# Refining a nanobody against N-acetylglutamate synthase

The target is N-acetylglutamate synthase from Bacillaceae, possibly a single domain of it.

Target sequence: MNYNGRTFVSVQNTDNGEVSSKTFFQYKQEGNIISAAYGGGEIIQGTLIGIVNEDGSLEFRYNHVNNKNEIRGGKCHSKPEILQDGRIRLYENWQWQDDEGTEGHSIIEEVKE

Starting nanobody, numbered sequentially along the chain: EVQLVESGGGLVQPGRSLTLSCAASGFTSSPDYMGWYRQAPGKQRELVAAIFSGSINYADSVKGRFTISRDNAKNSIYLQMNSLRPEDTALYYCAALSLEEGAFRYWGQGTQVTVSS

The predicted pose of the binder on its target:
Amino acid sequence: MNYNGRTFVSVQNTDNGEVSSKTFFQYKQEGNIISAAYGGGEIIQGTLIGIVNEDGSLEFRYNHVNNKNEIRGGKCHSKPEILQDGRIRLYENWQWQDDEGTEGHSIIEEVKE
Amino acid sequence: EVQLVESGGGLVQPGRSLTLSCAASGFTSSPDYMGWYRQAPGKQRELVAAIFSGSINYADSVKGRFTISRDNAKNSIYLQMNSLRPEDTALYYCAALSLEEGAFRYWGQGTQVTVSS
Repeated sequence: MNYNGRTFVSVQNTDNGEVSSKTFFQYKQEGNIISAAYGGGEIIQGTLIGIVNEDGSLEFRYNHVNNKNEIRGGKCHSKPEILQDGRIRLYENWQWQDDEGTEGHSIIEEVKE
Repeated sequence: EVQLVESGGGLVQPGRSLTLSCAASGFTSSPDYMGWYRQAPGKQRELVAAIFSGSINYADSVKGRFTISRDNAKNSIYLQMNSLRPEDTALYYCAALSLEEGAFRYWGQGTQVTVSS
């Protein structure tokens, strides 16, 4: 699975998340190392870094500044699905780095051509 | 009707600079994501630089040499290309995403940049 250069948009998130349908993700990959810049909606600027597993799933840490000038971050596990048109959909299980260990789910998809 | 119009391409010697421009029109609201892509003969189109919200992303091969900027009042983006190399030779495309139609990517026709002695 190669994520390098792919652009994603959020299509679904639980209410306790800050990523929305206005949030874009621009992925880079070098070997098994993944990184991305993201932003839009409530998020001013975000970045993530992690690894790509042999089955194509992702494990990463993320952090961003939101529109309330708060620094938010956590960890995420993403599972890929290849759509019929060749686009990637990622099913994300994320957890805030807070005292409660707040969890949520989201879906991001590659943008259409 | 959405249109993206690139300009500023040309033939330049290695080490020289060029500035590309892209004007967007026909969007109901300003695009949230705009970027520059390039395609060299026989290669796949690749991202050069993208700007969206407070985030900017550059291809590793151009980082430190190219700078993307945006003028929201003119719905335009620019690419300042410094220290040009022969491997930067490509057709450069402007791209924009419209959230109003499910984050659909729109392309310009491209502007040719040729870096040669």

All structures and effects on binding described here come from computed models of the complex, not from measurements.

## Round 1

The binder takes three replacements: D to A at position 32, N to D at position 57 and F to L at position 104. Predicted binding is essentially unchanged, so the starting design stays.

In CDR2, D57 still lies against target Q26 and adds a salt bridge to target K28. A32 in CDR1 keeps its contact with target F24, and L104 in CDR3 stays against target K112 and E113. The contacts do not explain why the new charge pair brings no net gain.

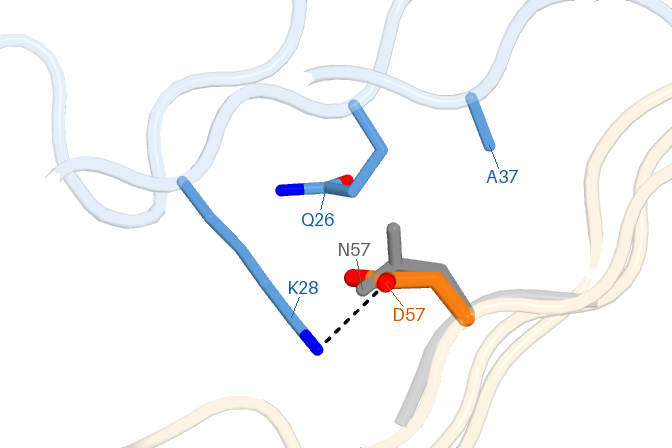
N to D at binder position 57, with the old side chain in gray, the new one in orange and target Q26, K28 and A37 in blue. The close-ups each come from a single predicted structure, whose polar contacts are dashed; the text counts only contacts that most of the models share.

## Round 2

R to L at position 105, in CDR3, greatly reduces predicted binding, and the replacement is dropped.

The arginine hydrogen-bonds to target T7, pairs its backbone with that of target K112, and lies along target E113, forming a salt bridge. With leucine, the nanobody cannot be placed reliably on the target. A branched hydrocarbon offers neither a charge nor a side-chain hydrogen bond, which probably matters on so polar a patch.

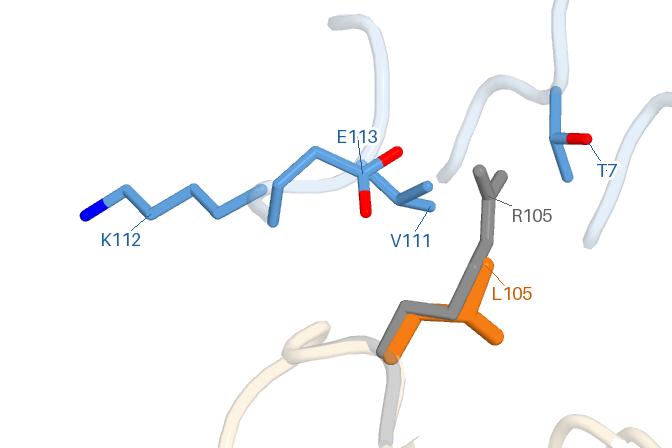
R to L at position 105, laid onto the earlier design's pose, with target T7, V111, K112 and E113.

## Round 3

With L to F at position 97, also in CDR3, predicted binding is sharply reduced. The leucine stays.

L97 makes hydrophobic contact with target F24 and V111. Phenylalanine is hydrophobic too, yet it yields no dependable model of the complex. The likely difficulty is shape, since a rigid ring may not fit where leucine does.

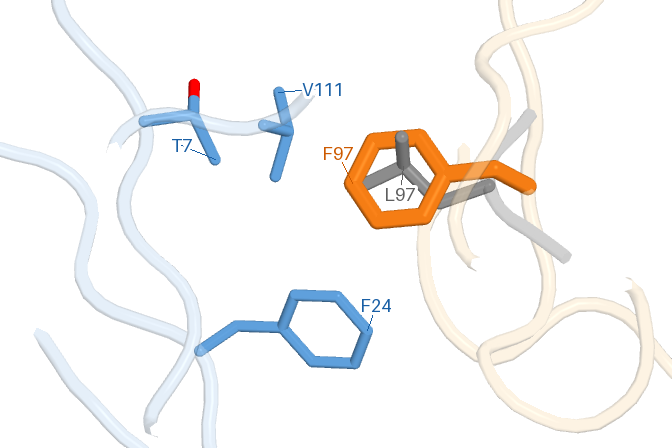
L to F at position 97, beside target T7, F24 and V111.

## Round 4

Next comes R to M at position 105. Predicted binding is far below that of the starting design, which is retained.

Methionine is long and flexible, but it cannot reproduce arginine's salt bridge to target E113 or donate a hydrogen bond to target T7. No convincing binding arrangement emerges, suggesting that reach alone is insufficient in this design.

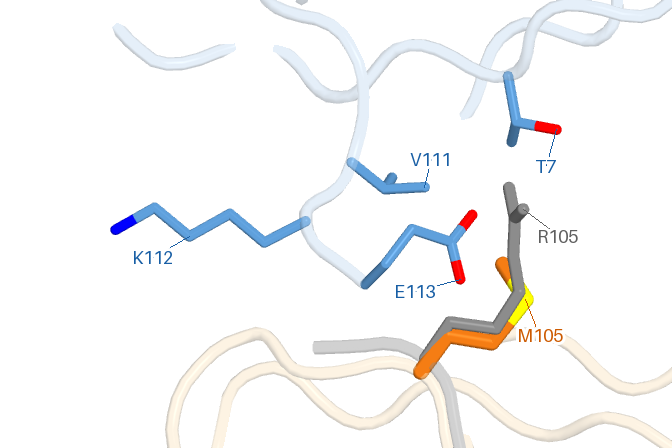
R to M at position 105, overlaid on the earlier design's pose, near target T7, K112 and E113.

## Round 5

Changing A to F at position 103 strongly reduces predicted binding, so alanine is kept.

This CDR3 alanine rests against target V9. The variant's position on the target is too uncertain for its contacts to be read, but a plausible inference is that the loop runs too close to the surface to accommodate a phenyl ring.

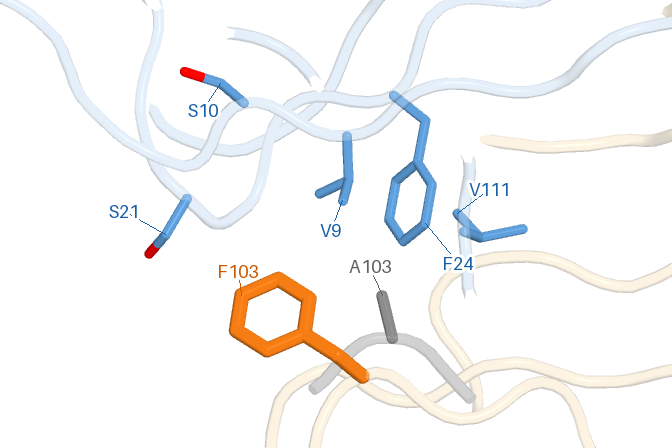
A to F at position 103, among target V9, S10, S21, F24 and V111.

## Round 6

S to I at position 55, in CDR2, improves predicted binding, and the variant becomes the best design so far.

The serine hydrogen-bonds to the backbone of target Y38, whereas isoleucine settles against target Y38 and Q45. Binder S53 and G54 lose their hydrogen bonds to the backbone of target I44, while binder Y33 gains one to target T7. Covering this surface with a nonpolar side chain appears to outweigh the lost bonds, perhaps because water can satisfy exposed backbone groups just as well.

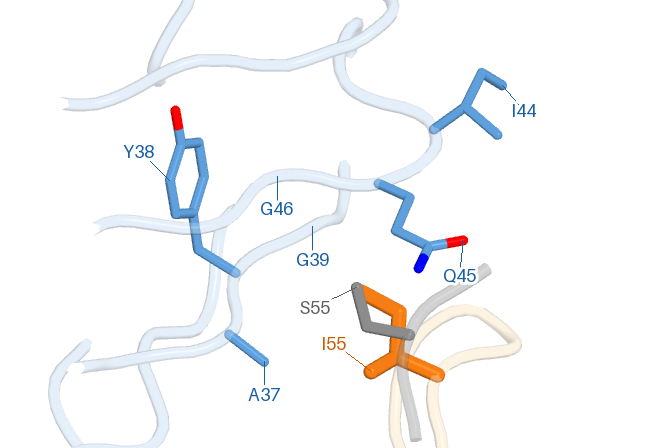
S to I at position 55, with target Y38, G39, I44 and Q45.

## Round 7

This round combines Y to F at position 33, N to R at position 57 and R to W at position 105. Predicted binding is greatly reduced, and none is kept.

There is no trustworthy model of the complex. Phenylalanine lacks the hydroxyl with which binder Y33 bonds to target T7 and Q26, R57 would bring positive charge near target K28, and tryptophan cannot form the salt bridge to target E113. Any of these could contribute.

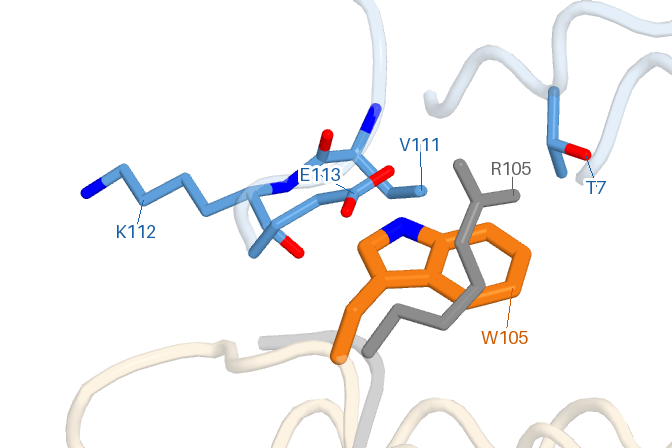
R to W at position 105, laid onto the earlier design's pose, beside target T7, K112 and E113.

## Round 8

After Y to V at position 33, in CDR1, predicted binding is heavily reduced, and tyrosine remains.

Y33 lies against target T7 and F24 and hydrogen-bonds to T7 and Q26. With valine, the nanobody finds no well-defined placement. This short, nonpolar side chain probably cannot span those residues, and it has no polar group to offer them.

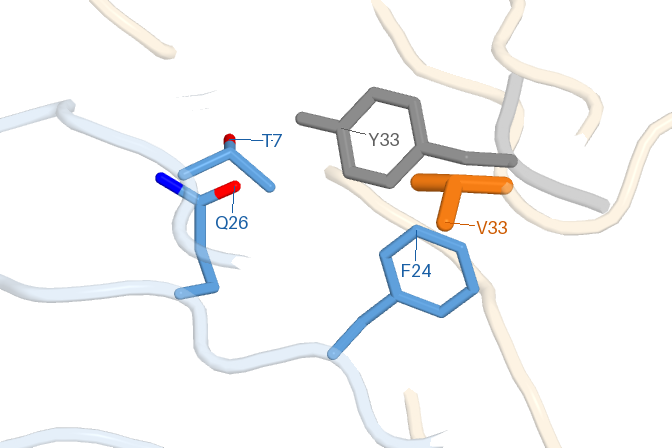
Y to V at position 33, facing target T7, F24 and Q26.

## Round 9

The replacements are N to D at position 57, E to D at position 100 and F to I at position 104. Together they improve predicted binding and join I55 in the best design so far.

D57 trades asparagine's contact with target Q26 for a salt bridge to target K28. Position 100 has no persistent contact before or after, and I104 only grazes target K112 and E113, where phenylalanine sat more firmly. Binder I55 now reaches target G39, while binder Y33 loses its bond to target T7. The salt bridge is an attractive explanation, but it also forms in round 1 without a net gain, so it cannot take the credit alone.

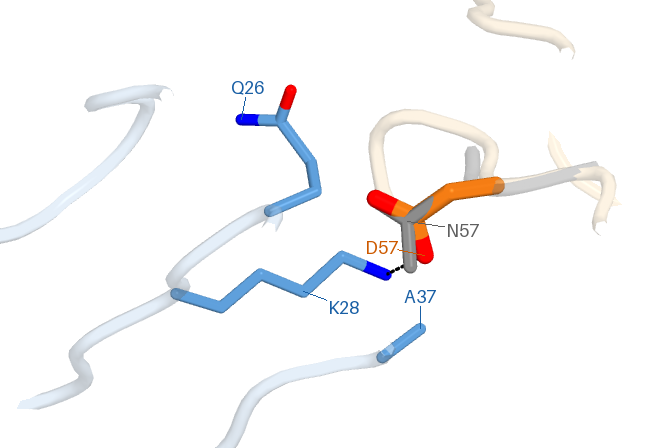
N to D at position 57, near target Q26, K28 and A37.

## Round 10

I to H at position 55, L to M at position 97 and L to E at position 99 together reduce predicted binding and are discarded.

H55 keeps contact with target Y38 and Q45 and hydrogen-bonds to the backbone of Y38 and G46. M97 retains leucine's partners. E99 bonds to target S21 and forms a salt bridge with K22, but leaves target F24. Binder Y33 also loses F24, and binder A103 loses a backbone bond to target K112. The added polar contacts may not repay the poorer coverage of F24.

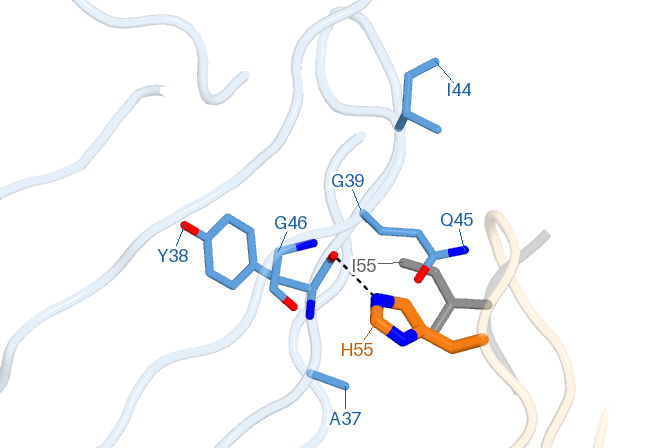
I to H at position 55, with target A37, Y38, Q45 and G46.

## Round 11

Here the binder carries A to E at position 50, D to L at position 57 and R to S at position 105. The reduction in predicted binding is large, and the set is rejected.

The complex cannot be modelled with confidence. L57 and S105 remove the charges that pair with target K28 and E113, respectively, while E50 adds a charge at a CDR2 position with no lasting target contact. Losing the salt bridges is a reasonable suspect, though the effects cannot be separated.

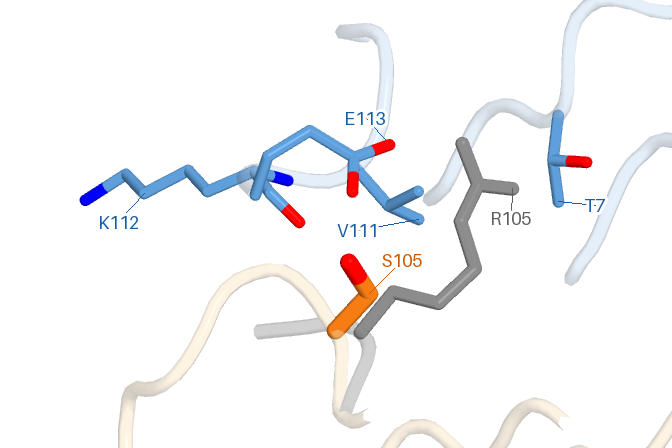
R to S at position 105, overlaid on the earlier design's pose, with target T7, K112 and E113.

## Round 12

With S to V at position 53, D to N at position 57 and R to M at position 105, predicted binding is reduced. The round 9 design stands.

V53 touches target G39 and G40 but lacks serine's bond to the G40 backbone. N57 regains target Q26 and makes a hydrogen bond to K28 in place of the salt bridge. M105 keeps only the backbone pairing with target K112, and binder W107 loses its bond to target E113. Unlike in round 4, methionine permits a defined complex, but the polar contacts are thinner in several places.

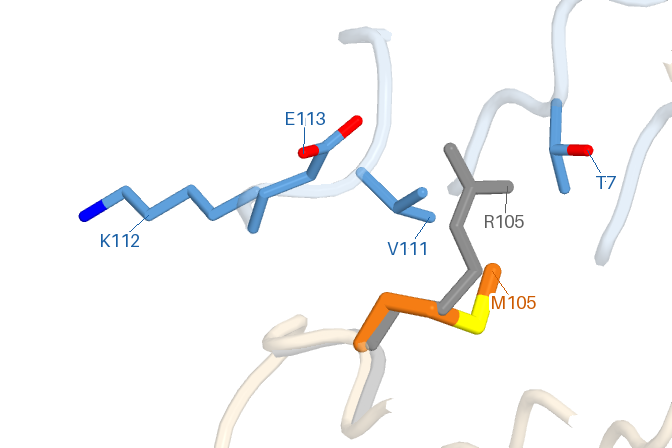
R to M at position 105, beside target T7, V111, K112 and E113.

## Round 13

The variant has F to Y at position 52, Y to D at position 58 and L to V at position 99. It shows reduced predicted binding and is set aside.

Y52 stays against target F24 and Y38 and bonds to the A37 backbone, but loses contact with Q26. D58 preserves the backbone bond to target K28, and V99 meets target S21, K22 and F24. Binder D32 gains a salt bridge to target K22, while binder I55 leaves target G39. These mixed changes give no clear reason for the decline.

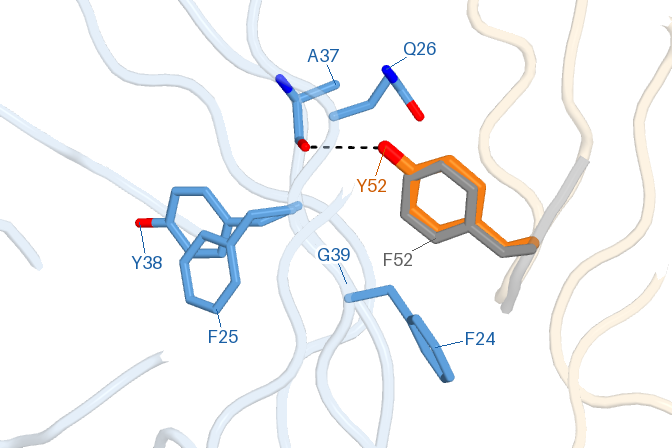
F to Y at position 52, among target F24, Q26, A37 and Y38.

## Round 14

D to E at position 32, Y to L at position 33 and A to R at position 103 leave predicted binding much reduced. None goes forward.

E32 still contacts target F24. L33, however, merely brushes target T7, giving up tyrosine's contact with F24 and its bond to Q26. R103 skims target V9, S21 and their neighbours, without alanine's backbone bond to target K112. As in round 5, bulk at position 103 may be unwelcome.

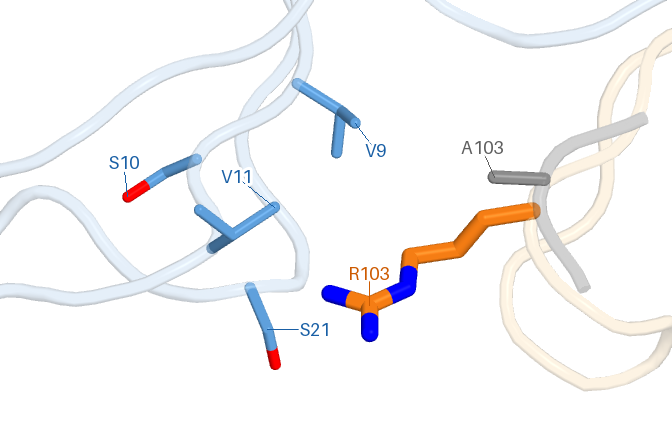
A to R at position 103, near target V9, S10, V11 and S21.

## Round 15

This round brings S to Q at position 53, L to S at position 99 and I to W at position 104. Predicted binding is steeply reduced, so the best design so far is retained.

No reliable placement is found. Glutamine may be too long for serine's close approach to target G39 and G40, S99 offers little nonpolar surface to target K22 and F24, and tryptophan adds bulk near target K112 and E113. Which matters most is unresolved.

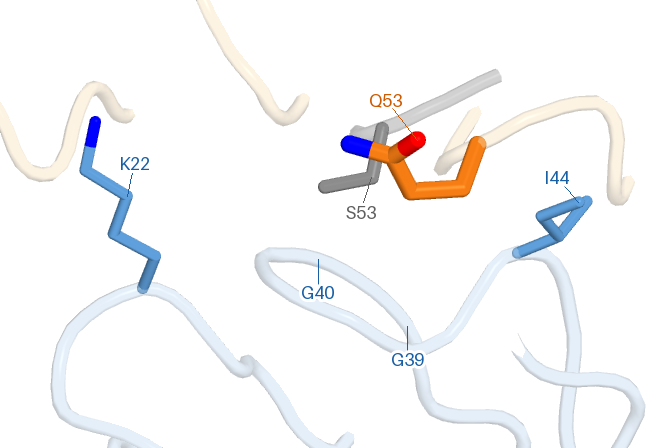
S to Q at position 53, with target K22, G39, G40 and I44.

## Round 16

On its own, Y to L at position 33 reduces predicted binding and is not adopted.

Leucine makes only glancing contact with target T7 and F24 and cannot bond to Q26, and binder I55 slips off target G39. This supports a preference for a ring with a polar group at position 33. The loss is smaller than in round 14, suggesting that one or both of the other replacements there add to the damage.

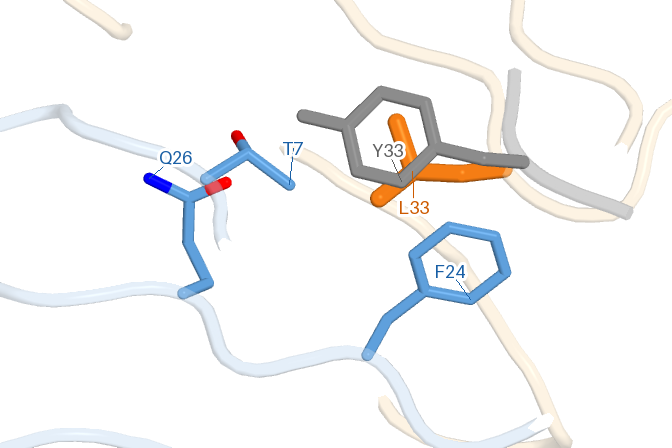
Y to L at position 33, facing target T7, F24 and Q26.

## Round 17

The replacements are Y to H at position 33, L to A at position 99 and R to K at position 105. Predicted binding is improved, making this the best design so far.

Histidine, a smaller polar ring, preserves the contacts with target T7 and F24 and the hydrogen bond to Q26. A99 still reaches target K22 and F24. K105 keeps the backbone pairing with target K112 and lies along E113, although arginine's salt bridge and T7 bond are gone.

Elsewhere, binder D100 gains a salt bridge to target K22 and binder A103 meets target V9, while binder I55 loses target G39 and binder W107 its bond to target E113. The smaller residue at 99 may let CDR3 settle differently, but the replacements are not separated here.

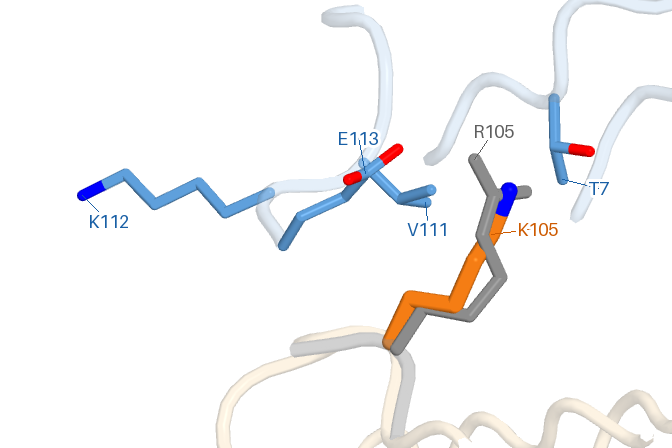
R to K at position 105, with target T7, V111, K112 and E113.

## Round 18

K to R at position 105 leaves predicted binding about the same, and lysine stays.

Arginine restores the hydrogen bond to target T7 and the salt bridge to E113 while keeping the K112 backbone pairing. Since this brings no clear benefit, either long, positive side chain seems to serve. The gain in round 17 therefore probably comes from H33, A99 or both.

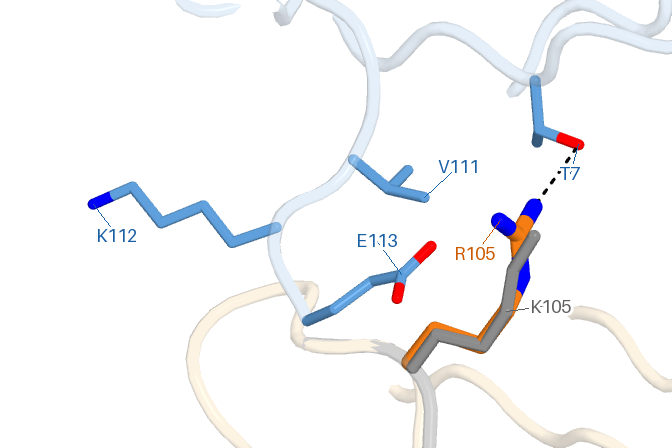
K to R at position 105, with target T7, V111, K112 and E113.

## The resulting design and what the target favors

The best design overall comes from round 17: EVQLVESGGGLVQPGRSLTLSCAASGFTSSPDHMGWYRQAPGKQRELVAAIFSGIIDYADSVKGRFTISRDNAKNSIYLQMNSLRPEDTALYYCAALSADEGAIKYWGQGTQVTVSS

It differs from the start by H33, I55, D57, A99, D100, I104 and K105. Its predicted binding is greatly improved over the starting design, and the modelled interface is moderately confident.

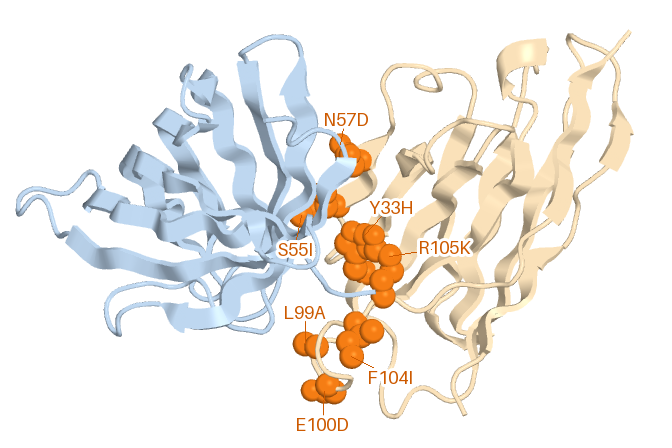
The whole final complex, with the target in pale blue, the binder in pale orange and the side chains that differ from the start as orange spheres.

The predictions favor a binder that surrounds target F24, here with D32, H33, F52, L97, A99 and A103. Position 33 does best with a ring that can also hydrogen-bond to target Q26, meaning histidine or tyrosine. Leucine suits position 97, and alanine suits 99 and 103. In CDR2, the models favor a nonpolar isoleucine at 55 against target Y38 and Q45, alongside a small serine at 53 near target G39 and G40.

Around this centre, the favored design carries complementary charges: binder D57 and D60 at target K28, binder D100 at target K22, and lysine or arginine at 105 beside target E113, with its backbone paired to target K112. The evidence is strongest at 105, since the acidic replacements appear only in combination.

The predictions argue against uncharged residues at 105, aliphatic residues at 33, phenylalanine at 97 and bulky side chains at 103. They also suggest caution about gaining polar contacts at the cost of uncovering target F24.